User: The target is 7,8-dihydroneopterin aldolase from Lactococcus, with this sequence: MYKIKLNNIKFRAHIGVLPEEKVLGQNLEIDLIVETNFDFSGKDELDETLSYVDFYEATKAVVESSKADLIEHVAFEIIQAVKATSERISTVEVHLRKLAVPIEGIFDSAEIEMRG

The starting binder is this nanobody: QVQLVESGGGLVQAGGSLRLSCAASGRTSSIKTMGWYRQAPGKQRELVAAIGIIDLTGYGDFVKGRFTISRGNAKNTVYLQMNSLSVEDTAVYYCAASRRFLTLASVFDEGNYNYWGQGTQVTVSS

Here is the predicted structure of the unmutated complex.
Amino acid sequence: MYKIKLNNIKFRAHIGVLPEEKVLGQNLEIDLIVETNFDFSGKDELDETLSYVDFYEATKAVVESSKADLIEHVAFEIIQAVKATSERISTVEVHLRKLAVPIEGIFDSAEIEMRG
Amino acid sequence: QVQLVESGGGLVQAGGSLRLSCAASGRTSSIKTMGWYRQAPGKQRELVAAIGIIDLTGYGDFVKGRFTISRGNAKNTVYLQMNSLSVEDTAVYYCAASRRFLTLASVFDEGNYNYWGQGTQVTVSS
């Protein structure tokens, strides 16, 4: 088994509890880690591996359609969507970063990590 | 090869309802997104509804909550429930399918769809 990663994918999403968040949107950063349920065969053929294009498109579809209040819910839906792209996936891990948090402080982001 | 076959079209009075069905056959495992387009006489073809990954749905603005797309149990069939029909809904309705996981934006681009049905006529009389 091995891992396929999409690092720091960026989207504009319309999530959150505040009306302004749902109308104006906010920037999210996502790390996606997909673990296979098989070992690489060593053959240089497309059907010997999984499509990270499918992972990106599935993630984008969830994020762009979501009106969720919680980033945990978005992360949950991303895991379900990415797993639905192939039966050959063992686990999906999502790191979802919210850059605009309503906290008076100096930091880069708030992040949730979810695995399924 | 994938073939799409529509059914359920016909004549209906304004305010009425119709349910369209689209059955896919052939290499259906390659289908990632399915949807419905329509074309009225003299008009451009436009998206009615699409259904994709984890049954996420998108609709054309003119639908205004009147239509609902859904999948059948076998996932090779999609339905379009059309309620509160008006004369402006008179058109040929086409089933379409894509080999890609389309986003809410990309479902509106006809170029993303690889397979098209022959269409079914829906006529709404006043």

Where does it sit on the target?

Advisor: It covers a helical surface. From the binder's CDR2 loop, Ile53 rests against target Ala81 and Ala84, Ile54 against Gln80 and Ala81, and Leu56 against Ala61 and Val62. From CDR3, Arg100 forms a salt bridge with target Glu57, while Phe101 meets target Asp54 and Thr85, Thr103 meets Lys60, and Leu104 meets Ser65. Numbering is sequential along each chain, not by an antibody scheme. The structures, like every gain, loss or lack of change, are computed estimates rather than measurements.

User: What does p.Ile53Tyr do to the binder?

Advisor: This variant is expected to be a much weaker binder. Ile53 lies against target Ala81 and Ala84, and with tyrosine there is no reliable model of the complex. Small alanines let a partner come close to the helix, probably leaving little room for a large ring.

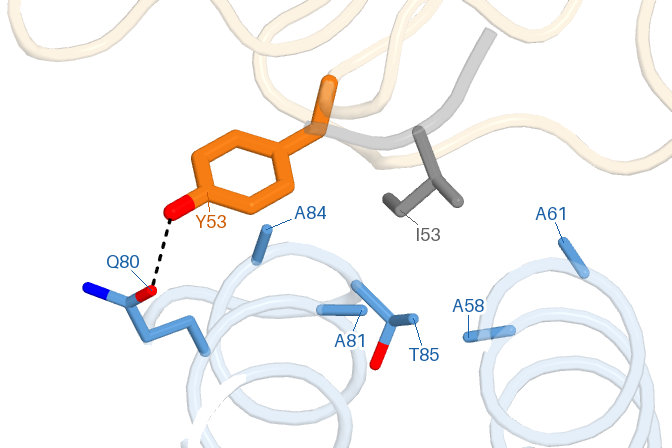
The p.Ile53Tyr edit near target Ala81 and Ala84, with the old side chain gray, the new one orange and target residues blue. These views use one predicted model apiece and draw its polar contacts as dashes; the text counts only contacts that most of the models share.

User: What about p.Phe101Tyr together with p.Ala105Pro?

Advisor: A weaker binder is expected. Before the edits, Phe101 contacts target Asp54 and Thr85, and Ala105 only grazes target Glu64; afterwards the binder's placement is uncertain. Tyrosine adds a hydroxyl and proline restricts the backbone, but this variant cannot separate their effects.

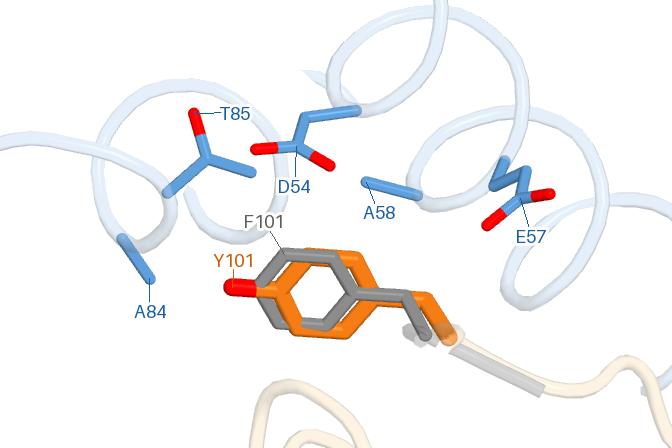
The p.Phe101Tyr edit beside target Asp54, Glu57 and Thr85.

User: How does p.Leu104Val fare?

Advisor: It is expected to bind about as well as the start. Leucine touches target Ser65, valine touches both Glu64 and Ser65, and binder Thr103 gains contact with target Ala61. The position seems to tolerate a shorter hydrophobic side chain, but the added contacts bring no clear benefit, so the edit is not kept.

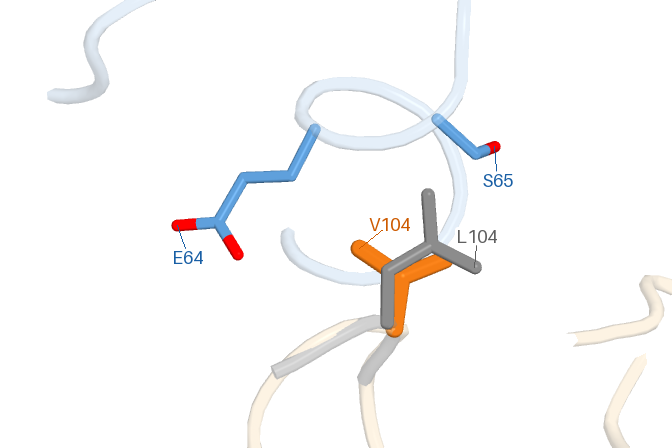
The p.Leu104Val edit with target Glu64 and Ser65.

User: And p.Phe101Gln?

Advisor: Glutamine is expected to make a weaker binder. The phenylalanine ring offers a broad surface to target Asp54 and Thr85, which a flexible, polar amide may replace poorly. The new contacts cannot be assigned with confidence.

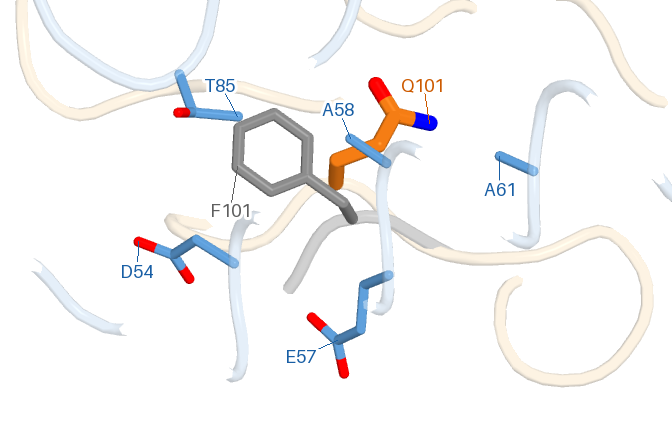
The p.Phe101Gln edit among target Asp54, Glu57, Ala58 and Thr85.

User: What happens with p.Phe101Met?

Advisor: The expectation is a much weaker binder. Methionine is hydrophobic, like the ring it replaces against target Asp54 and Thr85, yet no dependable arrangement emerges. This suggests that the site needs a particular shape as well as a nonpolar surface.

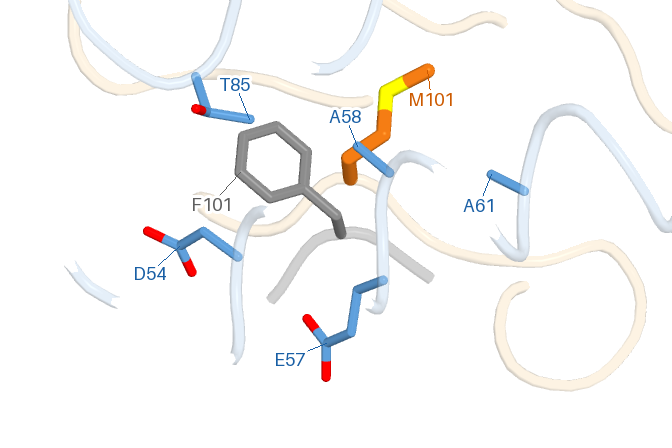
The p.Phe101Met edit near target Asp54, Ala58 and Thr85.

User: What is the effect of p.Ile54Val?

Advisor: The variant is expected to be a much weaker binder. Ile54 sits against target Gln80 and Ala81, whereas the valine version cannot be placed reliably. Valine is just one carbon smaller, so that extra reach may be needed to meet the helix.

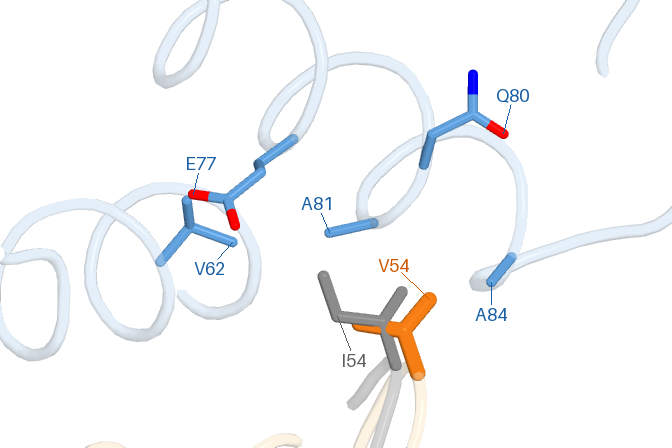
The p.Ile54Val edit facing target Glu77, Gln80 and Ala81.

User: How about combining p.Phe101Trp and p.Leu104Val?

Advisor: Together they are expected to give a weaker binder. The original residues contact target Asp54, Thr85 and Ser65, and where their replacements lie is unclear. Since p.Leu104Val alone changes little, tryptophan is the likelier cause, perhaps because its double ring is too bulky.

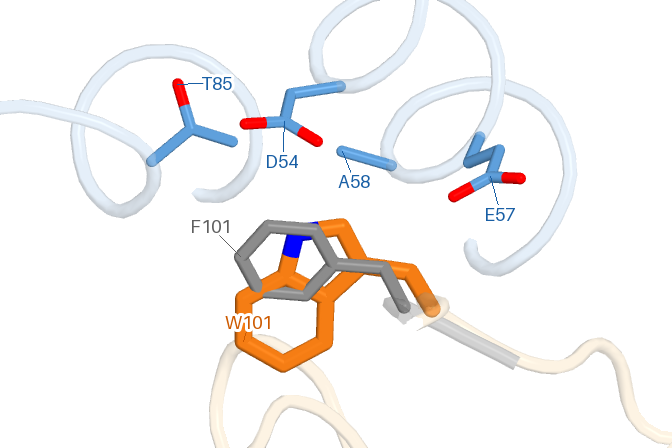
The p.Phe101Trp edit with target Asp54, Glu57, Ala58 and Thr85.

User: What does p.Leu56Val give?

Advisor: It is expected to give a weaker binder. Leu56 covers a hydrophobic patch formed by target Ala61 and Val62. Valine is shorter and branches nearer the backbone, so it may fall short of that patch, though there is no trustworthy structure to check.

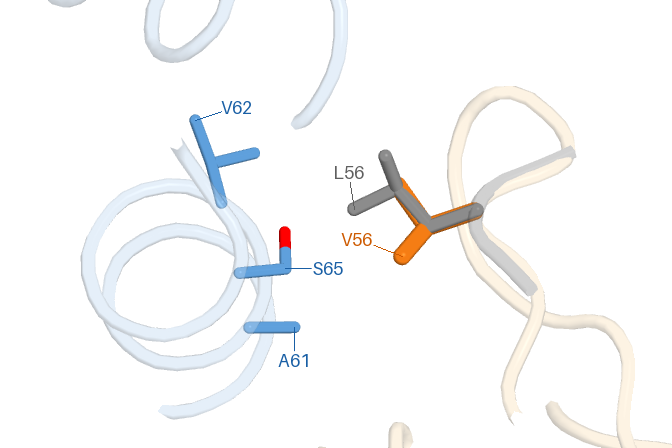
The p.Leu56Val edit beside target Ala61, Val62 and Ser65.

User: And p.Arg100Gln?

Advisor: This is expected to be a weaker binder, leaving the start as the best design so far. Arg100 pairs with the negative charge of target Glu57. Neutral glutamine cannot form that salt bridge and may offer too little in its place, but its position is unresolved.

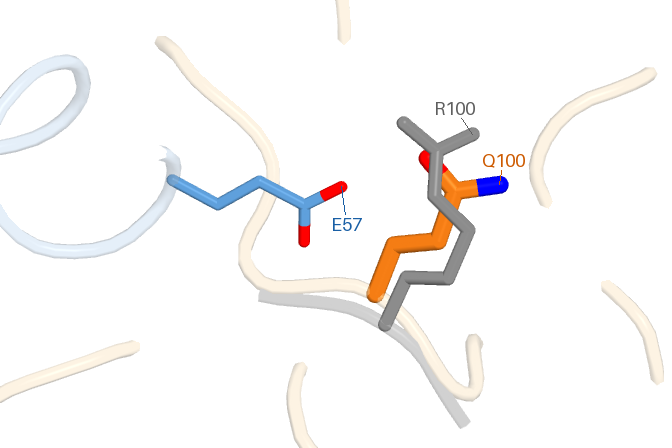
The p.Arg100Gln edit with target Glu57.

User: What about p.Phe101Tyr on its own?

Advisor: It is expected to be a stronger binder and becomes the best design so far. Tyr101 keeps the contacts with target Asp54 and Thr85, and adds packing and a backbone hydrogen bond with Glu57. Elsewhere, binder Lys32 gains a salt bridge to target Asp54, and binder Thr103 reaches target Ala61.

Tyrosine preserves the ring while adding a polar tip, which plausibly suits this partly polar surface. The result also points to proline as the liability in the earlier pairing with p.Ala105Pro.

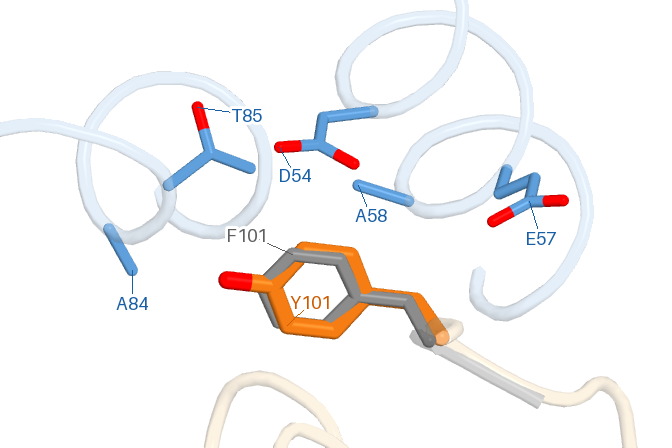
The p.Phe101Tyr edit among target Asp54, Glu57, Ala58 and Thr85.

User: Building on that, what does p.Leu102Lys do?

Advisor: A much weaker binder is expected. Leu102 only brushes target Ala61, and the lysine variant has no well-defined placement, so the contacts do not explain such a large loss. Leucine might help hold CDR3 in shape.

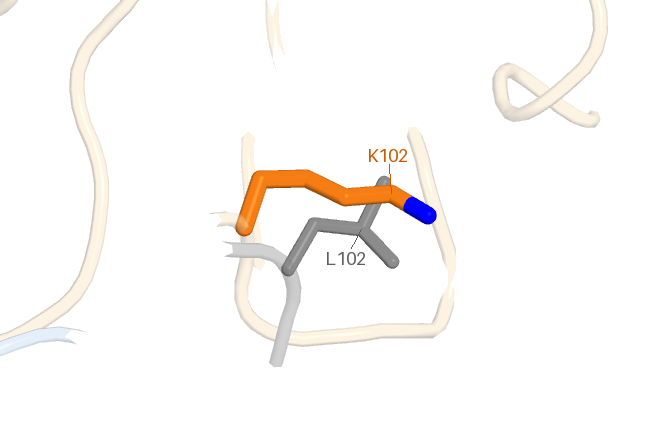
The p.Leu102Lys edit, with no target residue near enough to be drawn.

User: How do p.Thr103Ser and p.Val107Thr fare together?

Advisor: The variant is expected to be a stronger binder, and both edits are carried forward. Thr103 lies against target Lys60 and Ala61, whereas Ser103 meets Lys60 and Glu64 and hydrogen-bonds to the latter. Binder Leu104 loses its contact with target Ser65, and neither residue at binder position 107 touches the target consistently. The new hydrogen bond could help, as could an indirect effect of Thr107 on the loop, but neither edit can be credited alone.

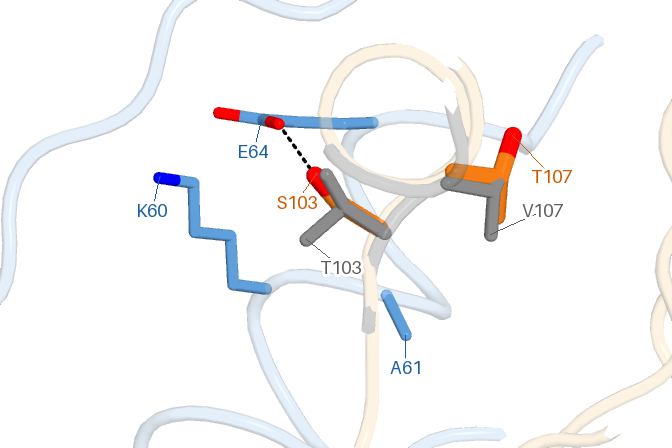
The p.Thr103Ser and p.Val107Thr edits with target Lys60, Ala61 and Glu64.

User: What happens with p.Ile54Trp?

Advisor: Tryptophan is expected to make a much weaker binder. In the best design so far, Ile54 fits against target Glu77, Gln80 and Ala81; with tryptophan, the complex is too uncertain to read. As the smaller valine also does badly, this position appears to need a close match in size.

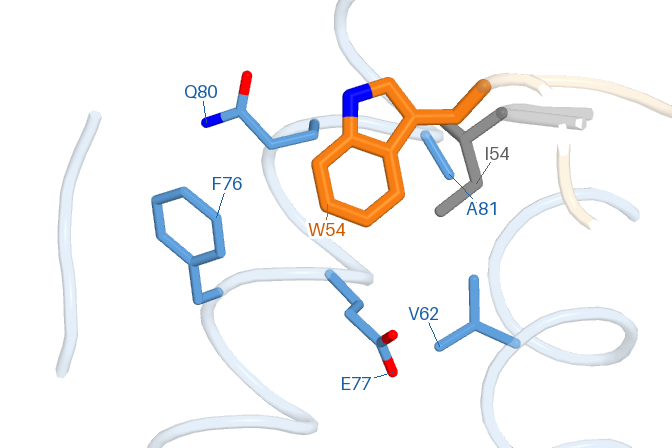
The p.Ile54Trp edit near target Glu77, Gln80 and Ala81.

User: And p.Arg100His?

Advisor: This variant is expected to be a stronger binder and is now the best design so far. Arginine's salt bridge to target Glu57 gives way to a hydrogen bond, and packing against that residue remains. A full positive charge thus seems unnecessary. Glutamine can also hydrogen-bond but fares poorly in the starting design, so histidine's compact, rigid ring may present its donor better.

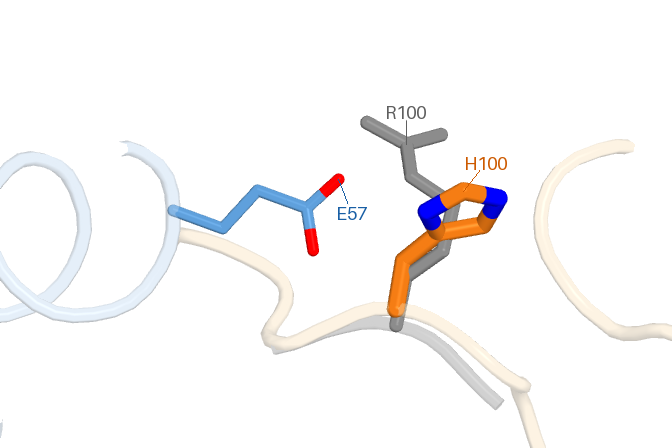
The p.Arg100His edit beside target Glu57.

User: What about p.Ser103Thr with p.Ser106Glu?

Advisor: A stronger binder is expected, and both edits are kept. Restoring Thr103 trades the hydrogen bond to target Glu64 for contact with Lys60 and Ala61. Ser106 has no lasting target contact, but Glu106 forms a salt bridge with target Lys60. Binder Leu104 also regains target Ser65. Glutamate's length and negative charge offer a plausible explanation, although no variant isolates that edit.

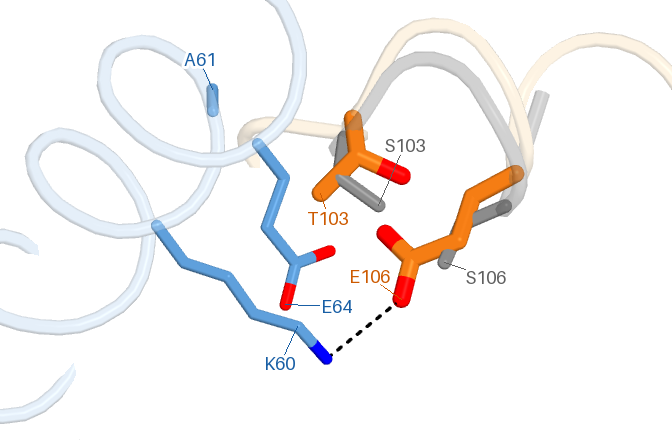
The p.Ser103Thr and p.Ser106Glu edits near target Lys60, Ala61 and Glu64.

User: How does p.Tyr101Lys compare?

Advisor: It is expected to be a much weaker binder. Tyr101 spans target Asp54, Glu57 and Thr85, with a backbone hydrogen bond to Glu57, while lysine yields no convincing arrangement. A positive charge might look attractive near acidic residues, but apparently cannot substitute for the ring.

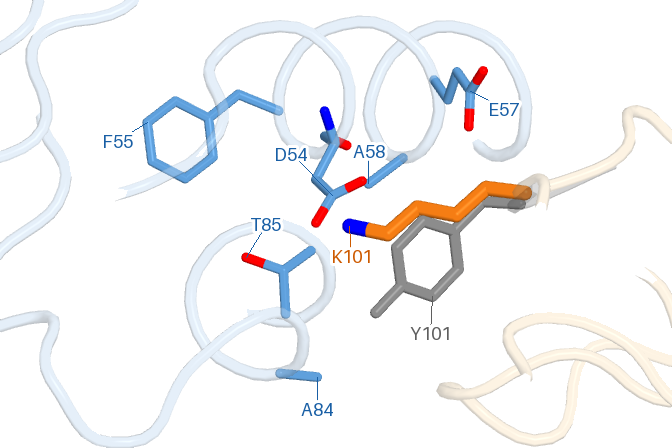
The p.Tyr101Lys variant laid onto the earlier design's pose, with target Asp54, Glu57 and Thr85.

User: What does p.Ile53Leu do?

Advisor: The expectation is a much weaker binder. Both side chains touch target Ala58, Ala81 and Ala84, so the contacts do not account for the drop. Taken with the tyrosine result, it suggests that isoleucine's exact shape matters against these alanines.

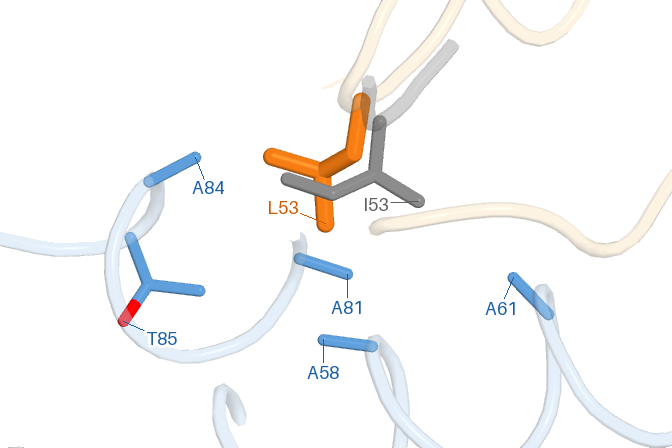
The p.Ile53Leu edit facing target Ala58, Ala81 and Ala84.

User: And p.Tyr101Met?

Advisor: Methionine is expected to give a much weaker binder. It retains the contacts with target Asp54, Glu57 and Thr85, including the backbone hydrogen bond, and even adds Ala58. However, binder Lys32 loses its salt bridge to target Asp54, and binder Thr103 loses target Ala61. The tyrosine may therefore help position its neighbors as well as making contacts of its own.

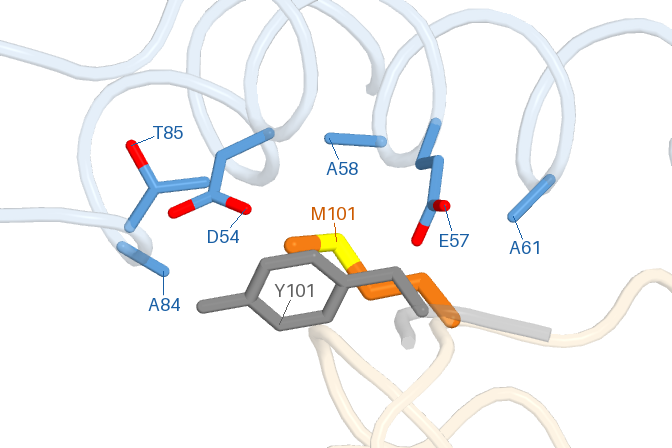
The p.Tyr101Met edit among target Asp54, Glu57, Ala58 and Thr85.

User: Which design comes out best overall?

Advisor: The best design has this sequence: QVQLVESGGGLVQAGGSLRLSCAASGRTSSIKTMGWYRQAPGKQRELVAAIGIIDLTGYGDFVKGRFTISRGNAKNTVYLQMNSLSVEDTAVYYCAASRHYLTLAETFDEGNYNYWGQGTQVTVSS

It is expected to be a much stronger binder than the start and carries p.Arg100His, p.Phe101Tyr, p.Ser106Glu and p.Val107Thr, with position 103 back at threonine. Its interface is predicted with confidence.

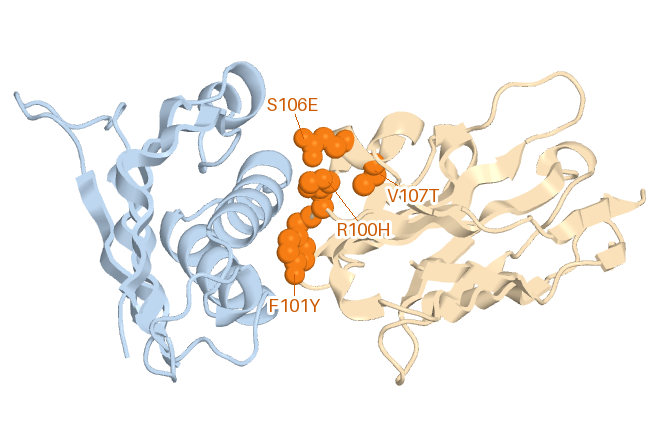
The whole final complex, with the target pale blue, the binder pale orange and side chains that differ from the start as orange spheres.

User: So what does this target want from a binder?

Advisor: The predictions favor closely fitted aliphatic side chains in CDR2: Ile53 against target Ala58, Ala81 and Ala84, Ile54 against Gln80 and Ala81, and Leu56 against Ala61 and Val62.

In CDR3, they favor a single aromatic ring at 101, preferably tyrosine, across target Asp54, Glu57 and Thr85, with histidine at 100 hydrogen-bonding to Glu57. The best design also matches charges, pairing binder Lys32 with target Asp54 and binder Glu106 with target Lys60. Other binder positions seem more forgiving: threonine and serine each appear at 103 in improved variants, and leucine or valine serves at 104.

The predictions argue against resizing or reshaping the CDR2 side chains, placing glutamine at 100, using a flexible chain at 101 or putting lysine at 102. Tryptophan at 101 and proline at 105 are probably best avoided too. On this surface, similar chemistry or an unchanged set of contacts is not enough to preserve predicted binding strength.